# A nanobody against a Nocardia DUF6968 protein

The starting design is a 126-residue nanobody that lies along a strand of its target, a DUF6968 domain-containing protein from Nocardia, and reaches onto a neighboring helix. All structures and binding outcomes here come from computation, not measurement.

Target: MDWKHDQIARRELQRGDTPVIVRIGRPYQEGISWFCPFRIEGLQNEPFEQAAGGADSVQALYLGLKMIDTVLNSFNADGSITWDGEADLGFPRTSVSGG

Starting binder: QVQLVESGGGLVQPGGSLRLSCAASGFTFSDYSMNWVRQPPGKGLEWVSGISNKYDIKTYADSVEGRFTIIRDNDKKMVYLQMTSLKTEDTAVYYCAKDRNTRSWTMGYILVLESEGQGTQVTVSS

Backbone model:
Amino acid sequence: MDWKHDQIARRELQRGDTPVIVRIGRPYQEGISWFCPFRIEGLQNEPFEQAAGGADSVQALYLGLKMIDTVLNSFNADGSITWDGEADLGFPRTSVSGG
Amino acid sequence: QVQLVESGGGLVQPGGSLRLSCAASGFTFSDYSMNWVRQPPGKGLEWVSGISNKYDIKTYADSVEGRFTIIRDNDKKMVYLQMTSLKTEDTAVYYCAKDRNTRSWTMGYILVLESEGQGTQVTVSS
Repeated sequence: MDWKHDQIARRELQRGDTPVIVRIGRPYQEGISWFCPFRIEGLQNEPFEQAAGGADSVQALYLGLKMIDTVLNSFNADGSITWDGEADLGFPRTSVSGG
Repeated sequence: QVQLVESGGGLVQPGGSLRLSCAASGFTFSDYSMNWVRQPPGKGLEWVSGISNKYDIKTYADSVEGRFTIIRDNDKKMVYLQMTSLKTEDTAVYYCAKDRNTRSWTMGYILVLESEGQGTQVTVSS
């Protein structure tokens, strides 16, 4: 993935003094499935890069956004990741208990 | 060839616990995200839980979050599903599934998953 060219969305977060960069790529089709690539830089030494699979480009994008939230939360037990100083990082969540 | 062998199912009462096991072989286990899917009686497959190949990031269907825990052991090539607070609606055949490739990960989209095992029956009944 050429992230500078094929990126469709970007969000900069902060983890203390370190930026955490979320990049979302253009969904692409492979066979009957669609994939939304995403990349998160600044959580660990290596960027986290994966693609979310879906039935169409909309579902792949939606699941990609939810997976980004899951990845960020897995590294955010101490609450140190913020978006412009706010704890709400602005990605869609799944609530199990309705809470 | 990919092989996934599920075990640990059984008959339990509501509120009970079970731990499912999945023994994997025939692929580089640590390179793939692994998942549990289930088939309730007379229904299609539904995704239950996943665990990423990097950093063991865990995902759960809304219906099981807080009750089930997915665990992987790369050395033993095992995936587990620790189930607690079981409900009658958890009754299903449970299958272990591998993501189709090393770059994809899913949260509920089962068509990118490969299941090769016979499954293990979980029955939650009074």

Numbering runs sequentially along each chain, without an antibody scheme. In the binder's long CDR3 loop, Arg103 and Trp105 form backbone hydrogen bonds with target Ala51, while Tyr109 lies over target Gly53, Gly54 and Ala55. From the binder's CDR2 loop, Asn53 hydrogen-bonds to target Gln50, and Tyr55 and Ile57 rest on target Phe48 and the helix.

Each round alters the baseline, meaning the best design so far, and only improvements carry forward.

## The strand from target Phe48 to Gly54

Does Tyr55Arg + Ser104Thr + Tyr109Asp improve or worsen binding? It greatly worsens predicted binding, and no reliable pose emerges. In the baseline, binder Tyr55 touches target Phe48 and Phe75, Ser104 meets target Phe35, and Tyr109 covers the target's glycines. Replacing both rings with charged groups plausibly suits these uncharged surfaces poorly.

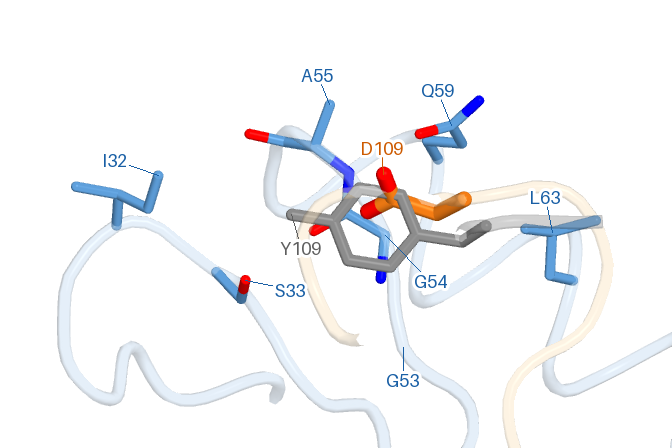
Tyr109Asp near target Ser33, Gly54 and Ala55, with the old side chain gray, the new one orange and target residues blue. The close-ups each come from a single predicted structure, whose polar contacts are dashed; only those that persist from model to model count as bonds in the text.

Is Arg103Lys + Trp105Phe + Met107Gly + Val112Pro worth synthesizing for tighter binding? No, it is predicted to bind worse. Binder Lys103 and Pro112 preserve their predecessors' contacts. Phe105 keeps target Ala51 and Met67 but loses Phe38, Phe48, Gly53 and Val71, while Gly107 gives up the methionine's packing against target Lys66 and Met67. Thinner hydrophobic coverage may explain the decline.

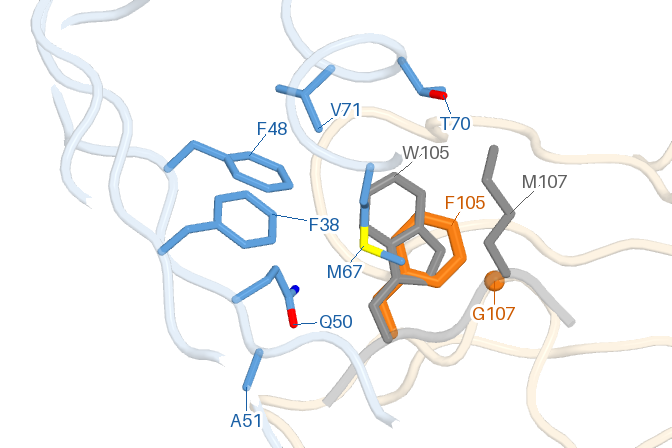
Trp105Phe and Met107Gly near target Phe48, Met67 and Val71.

Would Ile57Leu + Trp105Val + Tyr109Trp strengthen, weaken or preserve binding? It weakens it sharply, by this estimate, leaving no dependable placement. Valine probably cannot span target Phe38, Phe48, Met67 and Val71 as binder Trp105 does. The other substitutions could disturb binder Ile57's fit on the helix and Tyr109's hydrogen bond to target Ser33.

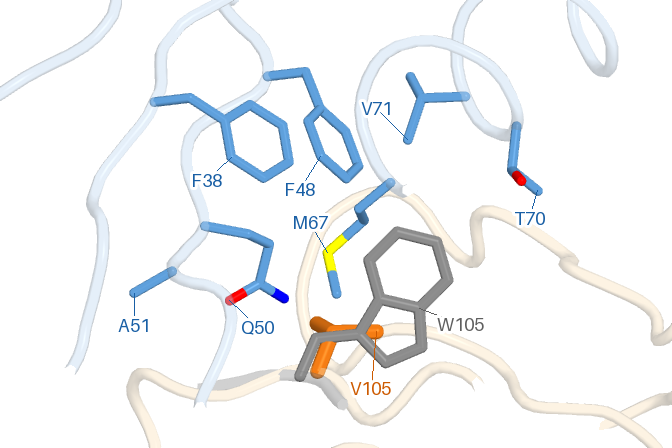
Trp105Val near target Phe38, Phe48 and Met67.

Does Asn53Asp + Ile57Phe + Arg100Pro + Trp105Ser leave binding better or worse than the baseline? Far worse, the prediction says, with no trustworthy pose. Binder Ser105 lacks the tryptophan's hydrophobic surface, Asp53 charges a partner of target Gln50, and Phe57 adds bulk beside the helix. Binder Arg100 has no lasting contact to lose, though proline could distort its loop.

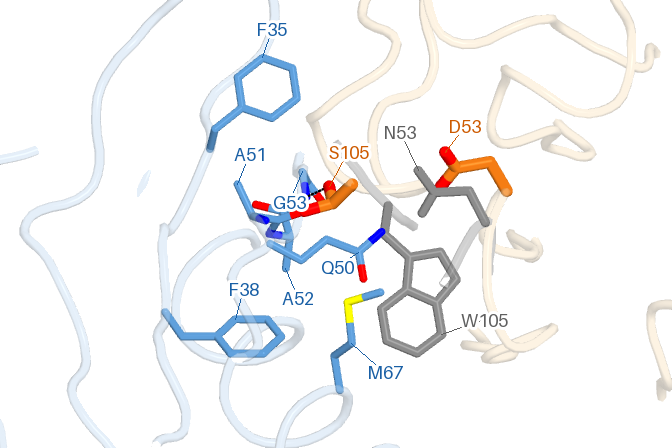
Trp105Ser and Asn53Asp near target Gln50, Ala51 and Met67.

Does Asn53Tyr + Tyr55Val + Arg103Met + Tyr109Asn hold the target more tightly? Seemingly not; its modelled grip loosens drastically and its position becomes uncertain. Methionine could still supply binder Arg103's backbone bond to target Ala51. Likelier causes are the lost rings at binder positions 55 and 109, or crowding where Asn53 meets target Gln50.

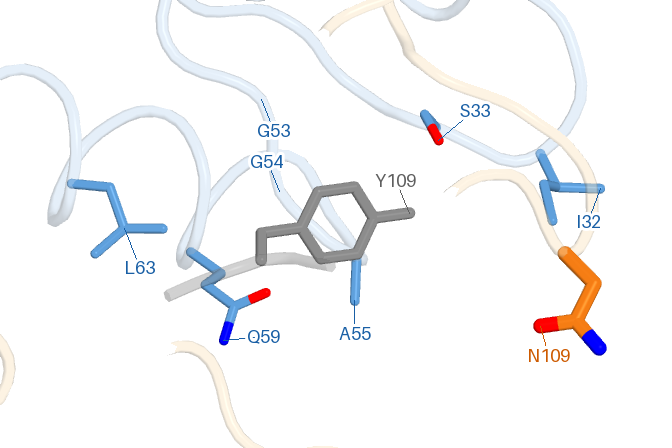
Tyr109Asn laid onto the baseline pose, near target Ser33, Gly53 and Gly54.

Is Ser104Thr + Trp105Phe worth trying? Probably, yes: a gain in binding is predicted, and this becomes the baseline. Binder Thr104 keeps serine's contacts with target Phe35 and Gln50. Phe105 reaches less widely than tryptophan, resting on target Gln50 and Met67 and retaining the Ala51 bond. Meanwhile binder Ser52 gains target Phe48, Tyr55 bonds to the backbone of target Glu46, and Ile57 reaches target Phe75.

The pair may let CDR2 settle closer. Trp105Phe also appears in the second round, so that loss probably involves its companions.

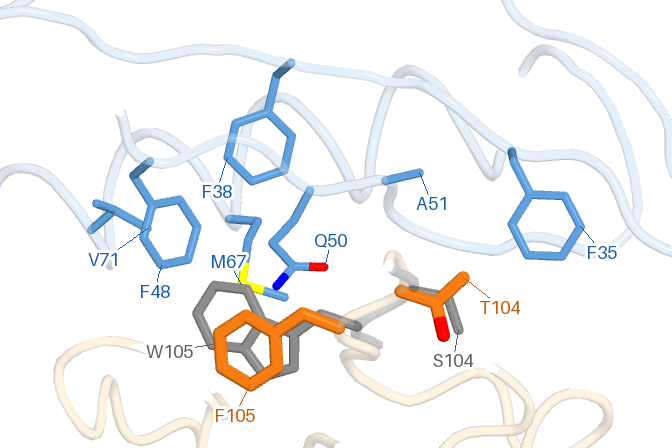
Trp105Phe and Ser104Thr near target Phe35, Gln50 and Met67.

## The target helix and its neighboring surfaces

Does Thr59Val + Phe105His + Thr106Ala + Tyr109Met improve or worsen binding? Computed binding worsens greatly, and no clear complex forms. Binder Thr59 and Phe105 ordinarily lean on target Met67, which Thr106 only grazes. Polar histidine may suit that greasy spot poorly, and Met109 cannot reproduce the tyrosine's hydroxyl or flat ring.

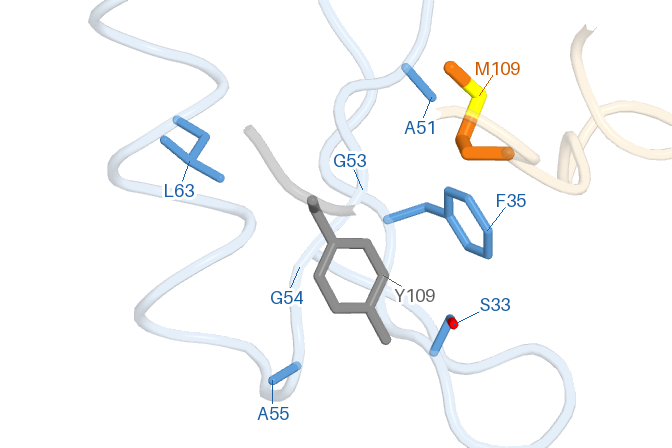
Tyr109Met laid onto the baseline pose, near target Ser33, Gly54 and Ala55.

Is Asn53Tyr + Tyr55Asn + Ile57Val + Arg100Val worth making? No, it is expected to bind far worse, without a settled pose. In this baseline, binder Arg100 forms a salt bridge with target Glu30, which valine cannot make. Smaller residues at binder positions 55 and 57 probably also uncover target Phe75, while Tyr53 endangers the bond to target Gln50.

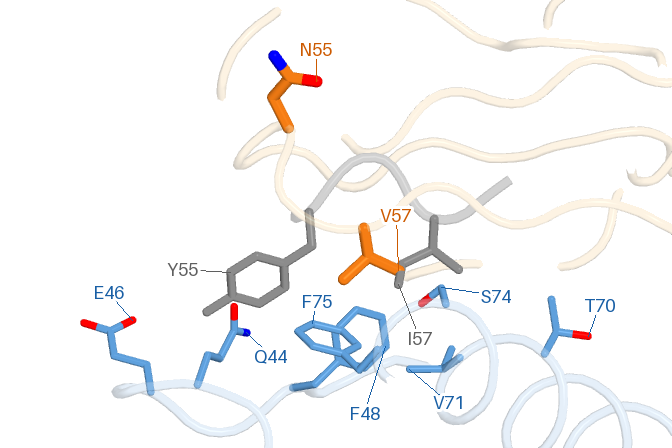
Ile57Val and Tyr55Asn near target Phe48, Val71 and Phe75.

Would Tyr55Trp + Arg103Tyr + Val112Thr strengthen, weaken or preserve binding? It strengthens it, by this estimate, and all three substitutions carry forward. Binder Trp55 loses the bond to target Glu46 but adds Leu43, Pro47, Phe48 and Val71 to its existing neighbors Gln44 and Phe75. A broad ring suits this largely nonpolar patch.

Binder Tyr103 trades arginine's links to target Tyr28 and Glu30 for a hydrogen bond to Glu30, keeping the backbone pairing, and Thr112 stays on target Phe35. No single substitution can claim the gain.

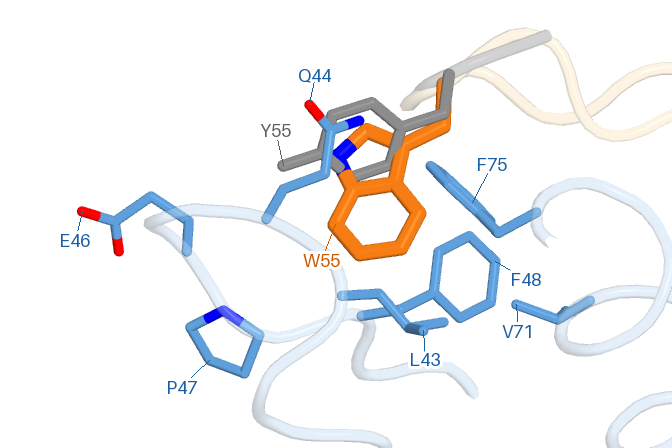
Tyr55Trp near target Leu43, Pro47, Phe48 and Phe75.

Does Ser52Val + Tyr103Trp + Thr104Val leave binding better or worse? Much worse in the model, which cannot place the binder reliably. Each substitution removes a hydroxyl: from Ser52 beside target Phe48, Tyr103 beside target Glu30, and Thr104 beside target Phe35 and Gln50. Lost polarity or added bulk could be responsible.

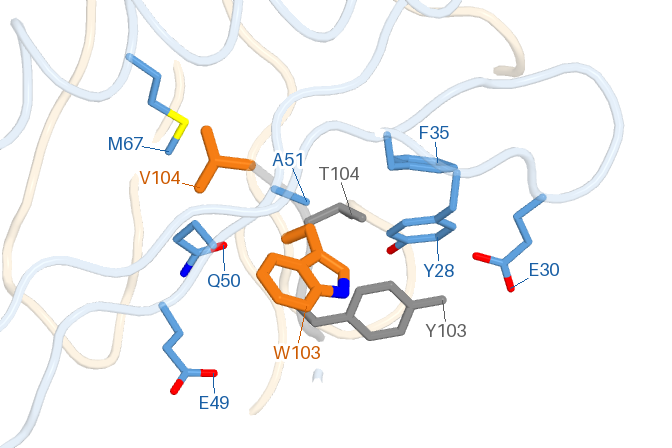
Tyr103Trp and Thr104Val near target Glu30, Phe35 and Gln50.

Does Trp55Met + Thr59Tyr + Thr102Tyr + Tyr109Asn hold on more tightly? Seemingly not; the predicted hold is far looser and the pose unresolved. Flexible Met55 and short Asn109 probably cover less than the binder rings they replace. Tyrosines may also crowd the sites where binder Thr59 meets target Met67 and Thr102 brushes target Gln50.

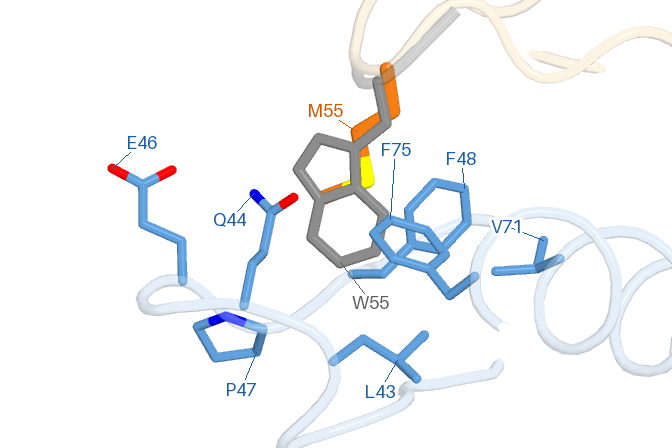
Trp55Met near target Leu43, Phe48 and Phe75.

Is Lys54Val + Ile57Leu + Phe105Met + Tyr109Leu worth a try? Probably not; binding is predicted to fall steeply. Yet contacts are gained: binder Val54 settles on target Phe48 and Gln50, Leu57 adds target Thr70, and Met105 adds target Phe48 and Gly53. Binder Leu109, however, shifts toward target Gln59 and Leu63 and loses the Ser33 hydrogen bond, while Tyr103 releases target Glu30. Extra packing apparently does not compensate for these specific interactions.

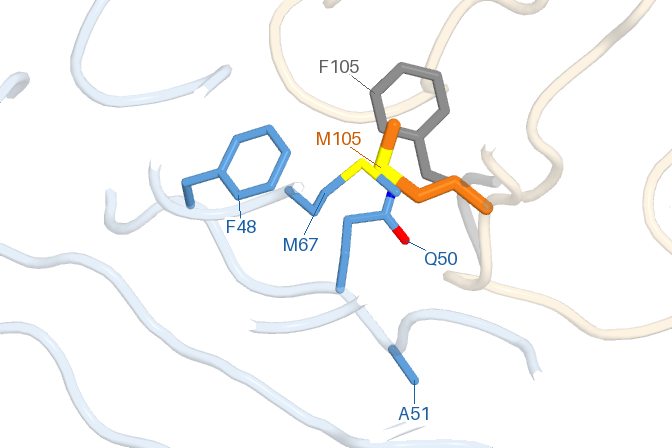
Phe105Met near target Phe48, Gln50, Ala51 and Met67.

## CDR3 and the edges of the interface

Does Asn53His + Thr102Tyr + Thr106Trp improve or worsen binding? It severely worsens predicted binding, with no convincing pose. Binder Thr102 and Thr106 only skim target Gln50 and Met67, respectively, but light contact need not mean room for large rings. Histidine may also disrupt binder Asn53's hydrogen bond.

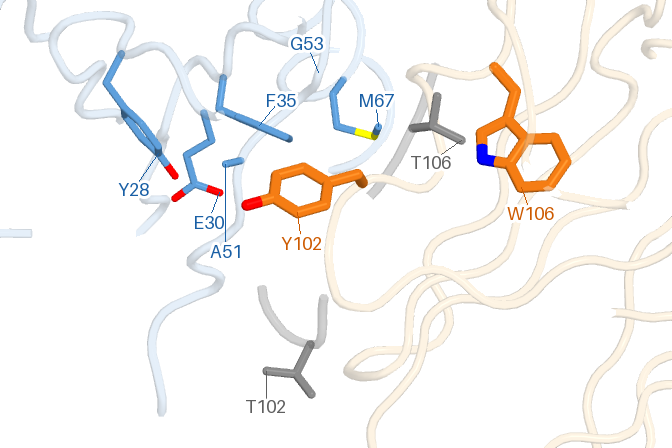
Thr102Tyr and Thr106Trp laid onto the baseline pose, near target Glu30, Phe35 and Met67.

Is Trp55Tyr + Met107Leu + Leu111Gly worth synthesizing for tighter binding? Probably not; computed binding looks about unchanged, so the baseline stays. Binder Tyr55 retreats to target Gln44 and Phe75, Leu107 keeps target Lys66 and Met67 while exchanging Leu63 for Thr94, and Gly111 sacrifices little contact. Either tryptophan's wider reach matters less than it appears, or the other substitutions offset its loss.

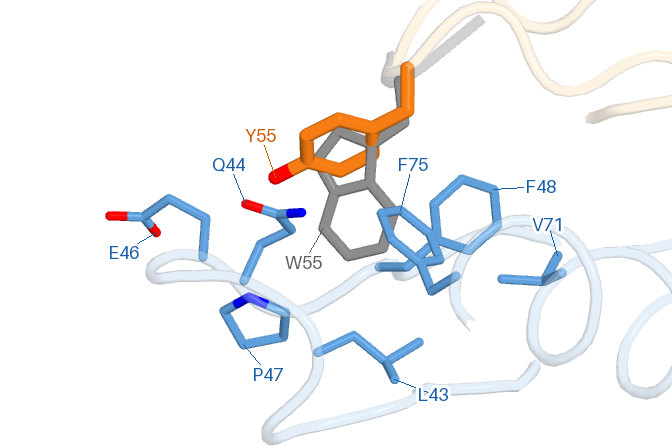
Trp55Tyr near target Gln44, Phe48 and Phe75.

Would Asn101Asp + Leu111Gly strengthen, weaken or preserve binding? It roughly preserves it, by this estimate, and is not kept. Binder Asp101 puts a negative charge near target Glu30, which asparagine merely brushes, and Phe105 loses its packing on target Gln50. Both look unfavorable, so the contacts do not fully explain the tolerance.

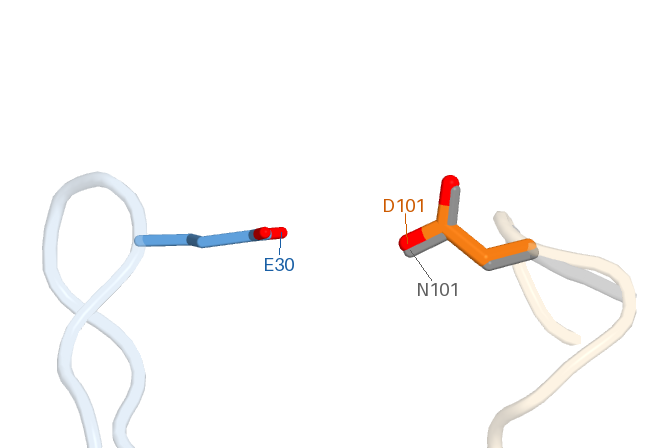
Asn101Asp beside target Glu30.

Does Thr102Asp + Leu111Gly leave binding better or worse? Neither; predicted binding is about equal, and the baseline stands. Before and after, these positions only graze the target, around its Gln50 and Ser33, which may explain their tolerance. Binder Ser52 slips off target Phe48 and Phe105 off target Gln50, without evident cost.

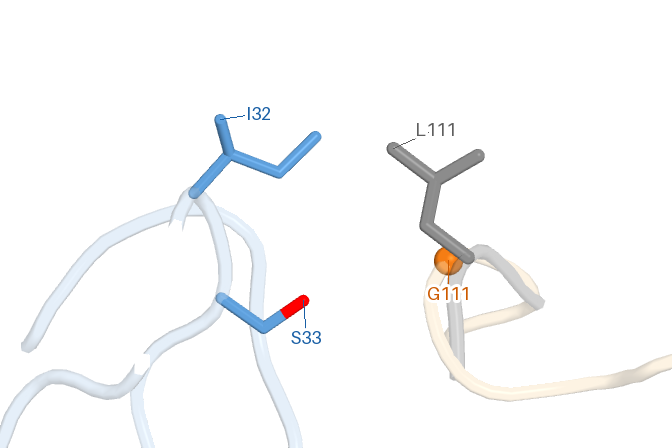
Leu111Gly near target Ile32 and Ser33.

Does Arg100Leu + Asn101Asp + Thr102Asp + Thr104Tyr hold the target more tightly? Seemingly yes, in the model, and it becomes the baseline. Binder positions 100 to 102 make little contact before or after. Tyr104 stays on target Phe35 but drops the Gln50 bond. Neighboring binder Tyr103 leaves target Glu30 to lie against Pro37 and Glu49, hydrogen-bonding to the latter. The benefit may come from a rearranged loop, though no substitution is tested alone.

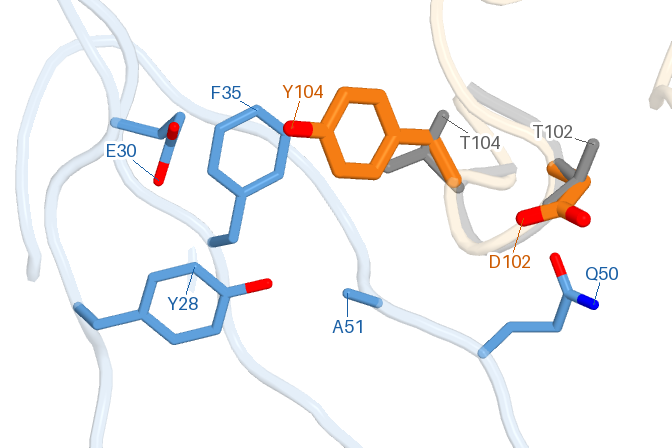
Thr104Tyr and Thr102Asp near target Glu30, Phe35 and Gln50.

Is Asn53Tyr + Tyr104Val + Phe105Gln worth it? Probably not; a large drop in binding is predicted. Binder Tyr53 swaps the hydrogen bond to target Gln50 for one to the Glu49 backbone, and Val104 still touches target Phe35. Binder Gln105 bonds to target Gln50 but abandons Phe48, while Tyr103 loses target Pro37 and its Glu49 bond. New hydrogen bonds seem a poor exchange for aromatic packing here.

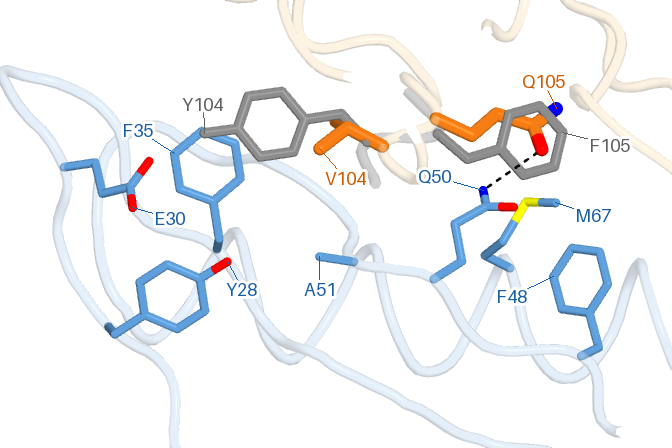
Phe105Gln and Tyr104Val near target Phe35, Phe48 and Gln50.

## The whole interface

The best design comes from the seventeenth round and carries Tyr55Trp + Arg100Leu + Asn101Asp + Thr102Asp + Arg103Tyr + Ser104Tyr + Trp105Phe + Val112Thr relative to the start. It is predicted to bind far better, with a confidently modelled interface.

Final binder: QVQLVESGGGLVQPGGSLRLSCAASGFTFSDYSMNWVRQPPGKGLEWVSGISNKWDIKTYADSVEGRFTIIRDNDKKMVYLQMTSLKTEDTAVYYCAKDLDDYYFTMGYILTLESEGQGTQVTVSS

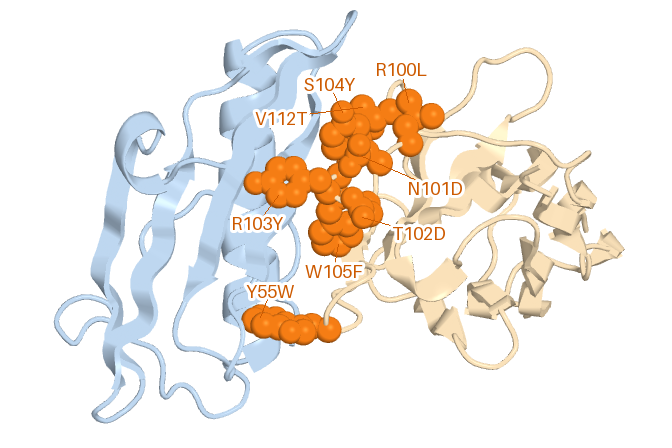
The final complex, with the target pale blue, the binder pale orange and side chains that differ from the start as orange spheres.

Because substitutions always come in groups, preferences at individual positions are inferences. The predictions favor a CDR3 whose backbone pairs with target Ala51 through binder positions 103 and 105, surrounded by aromatic side chains. Binder Tyr103 meets target Pro37 and Glu49, Tyr104 covers target Phe35, and Phe105 bridges target Phe48 and Met67. Binder Tyr109 supplies a flat ring over the target's glycines and a hydrogen bond to its Ser33. Methionine or leucine at binder position 107 suits target Lys66 and Met67.

In the binder's CDR2, they favor compact, polar Asn53 facing target Gln50, tryptophan or possibly tyrosine at 55 against target Phe75, and Ile57 on target Phe48 and Val71. Peripheral binder positions are more forgiving, accepting aspartate at 101 and 102 and glycine at 111.

The predictions discourage replacing binder Asn53, Ile57 or Tyr109, since every round that does so fares far worse. They also argue against nonaromatic residues at binder position 55, small, polar or flexible ones at 105, valine at 104, and bulky rings at 102 or 106.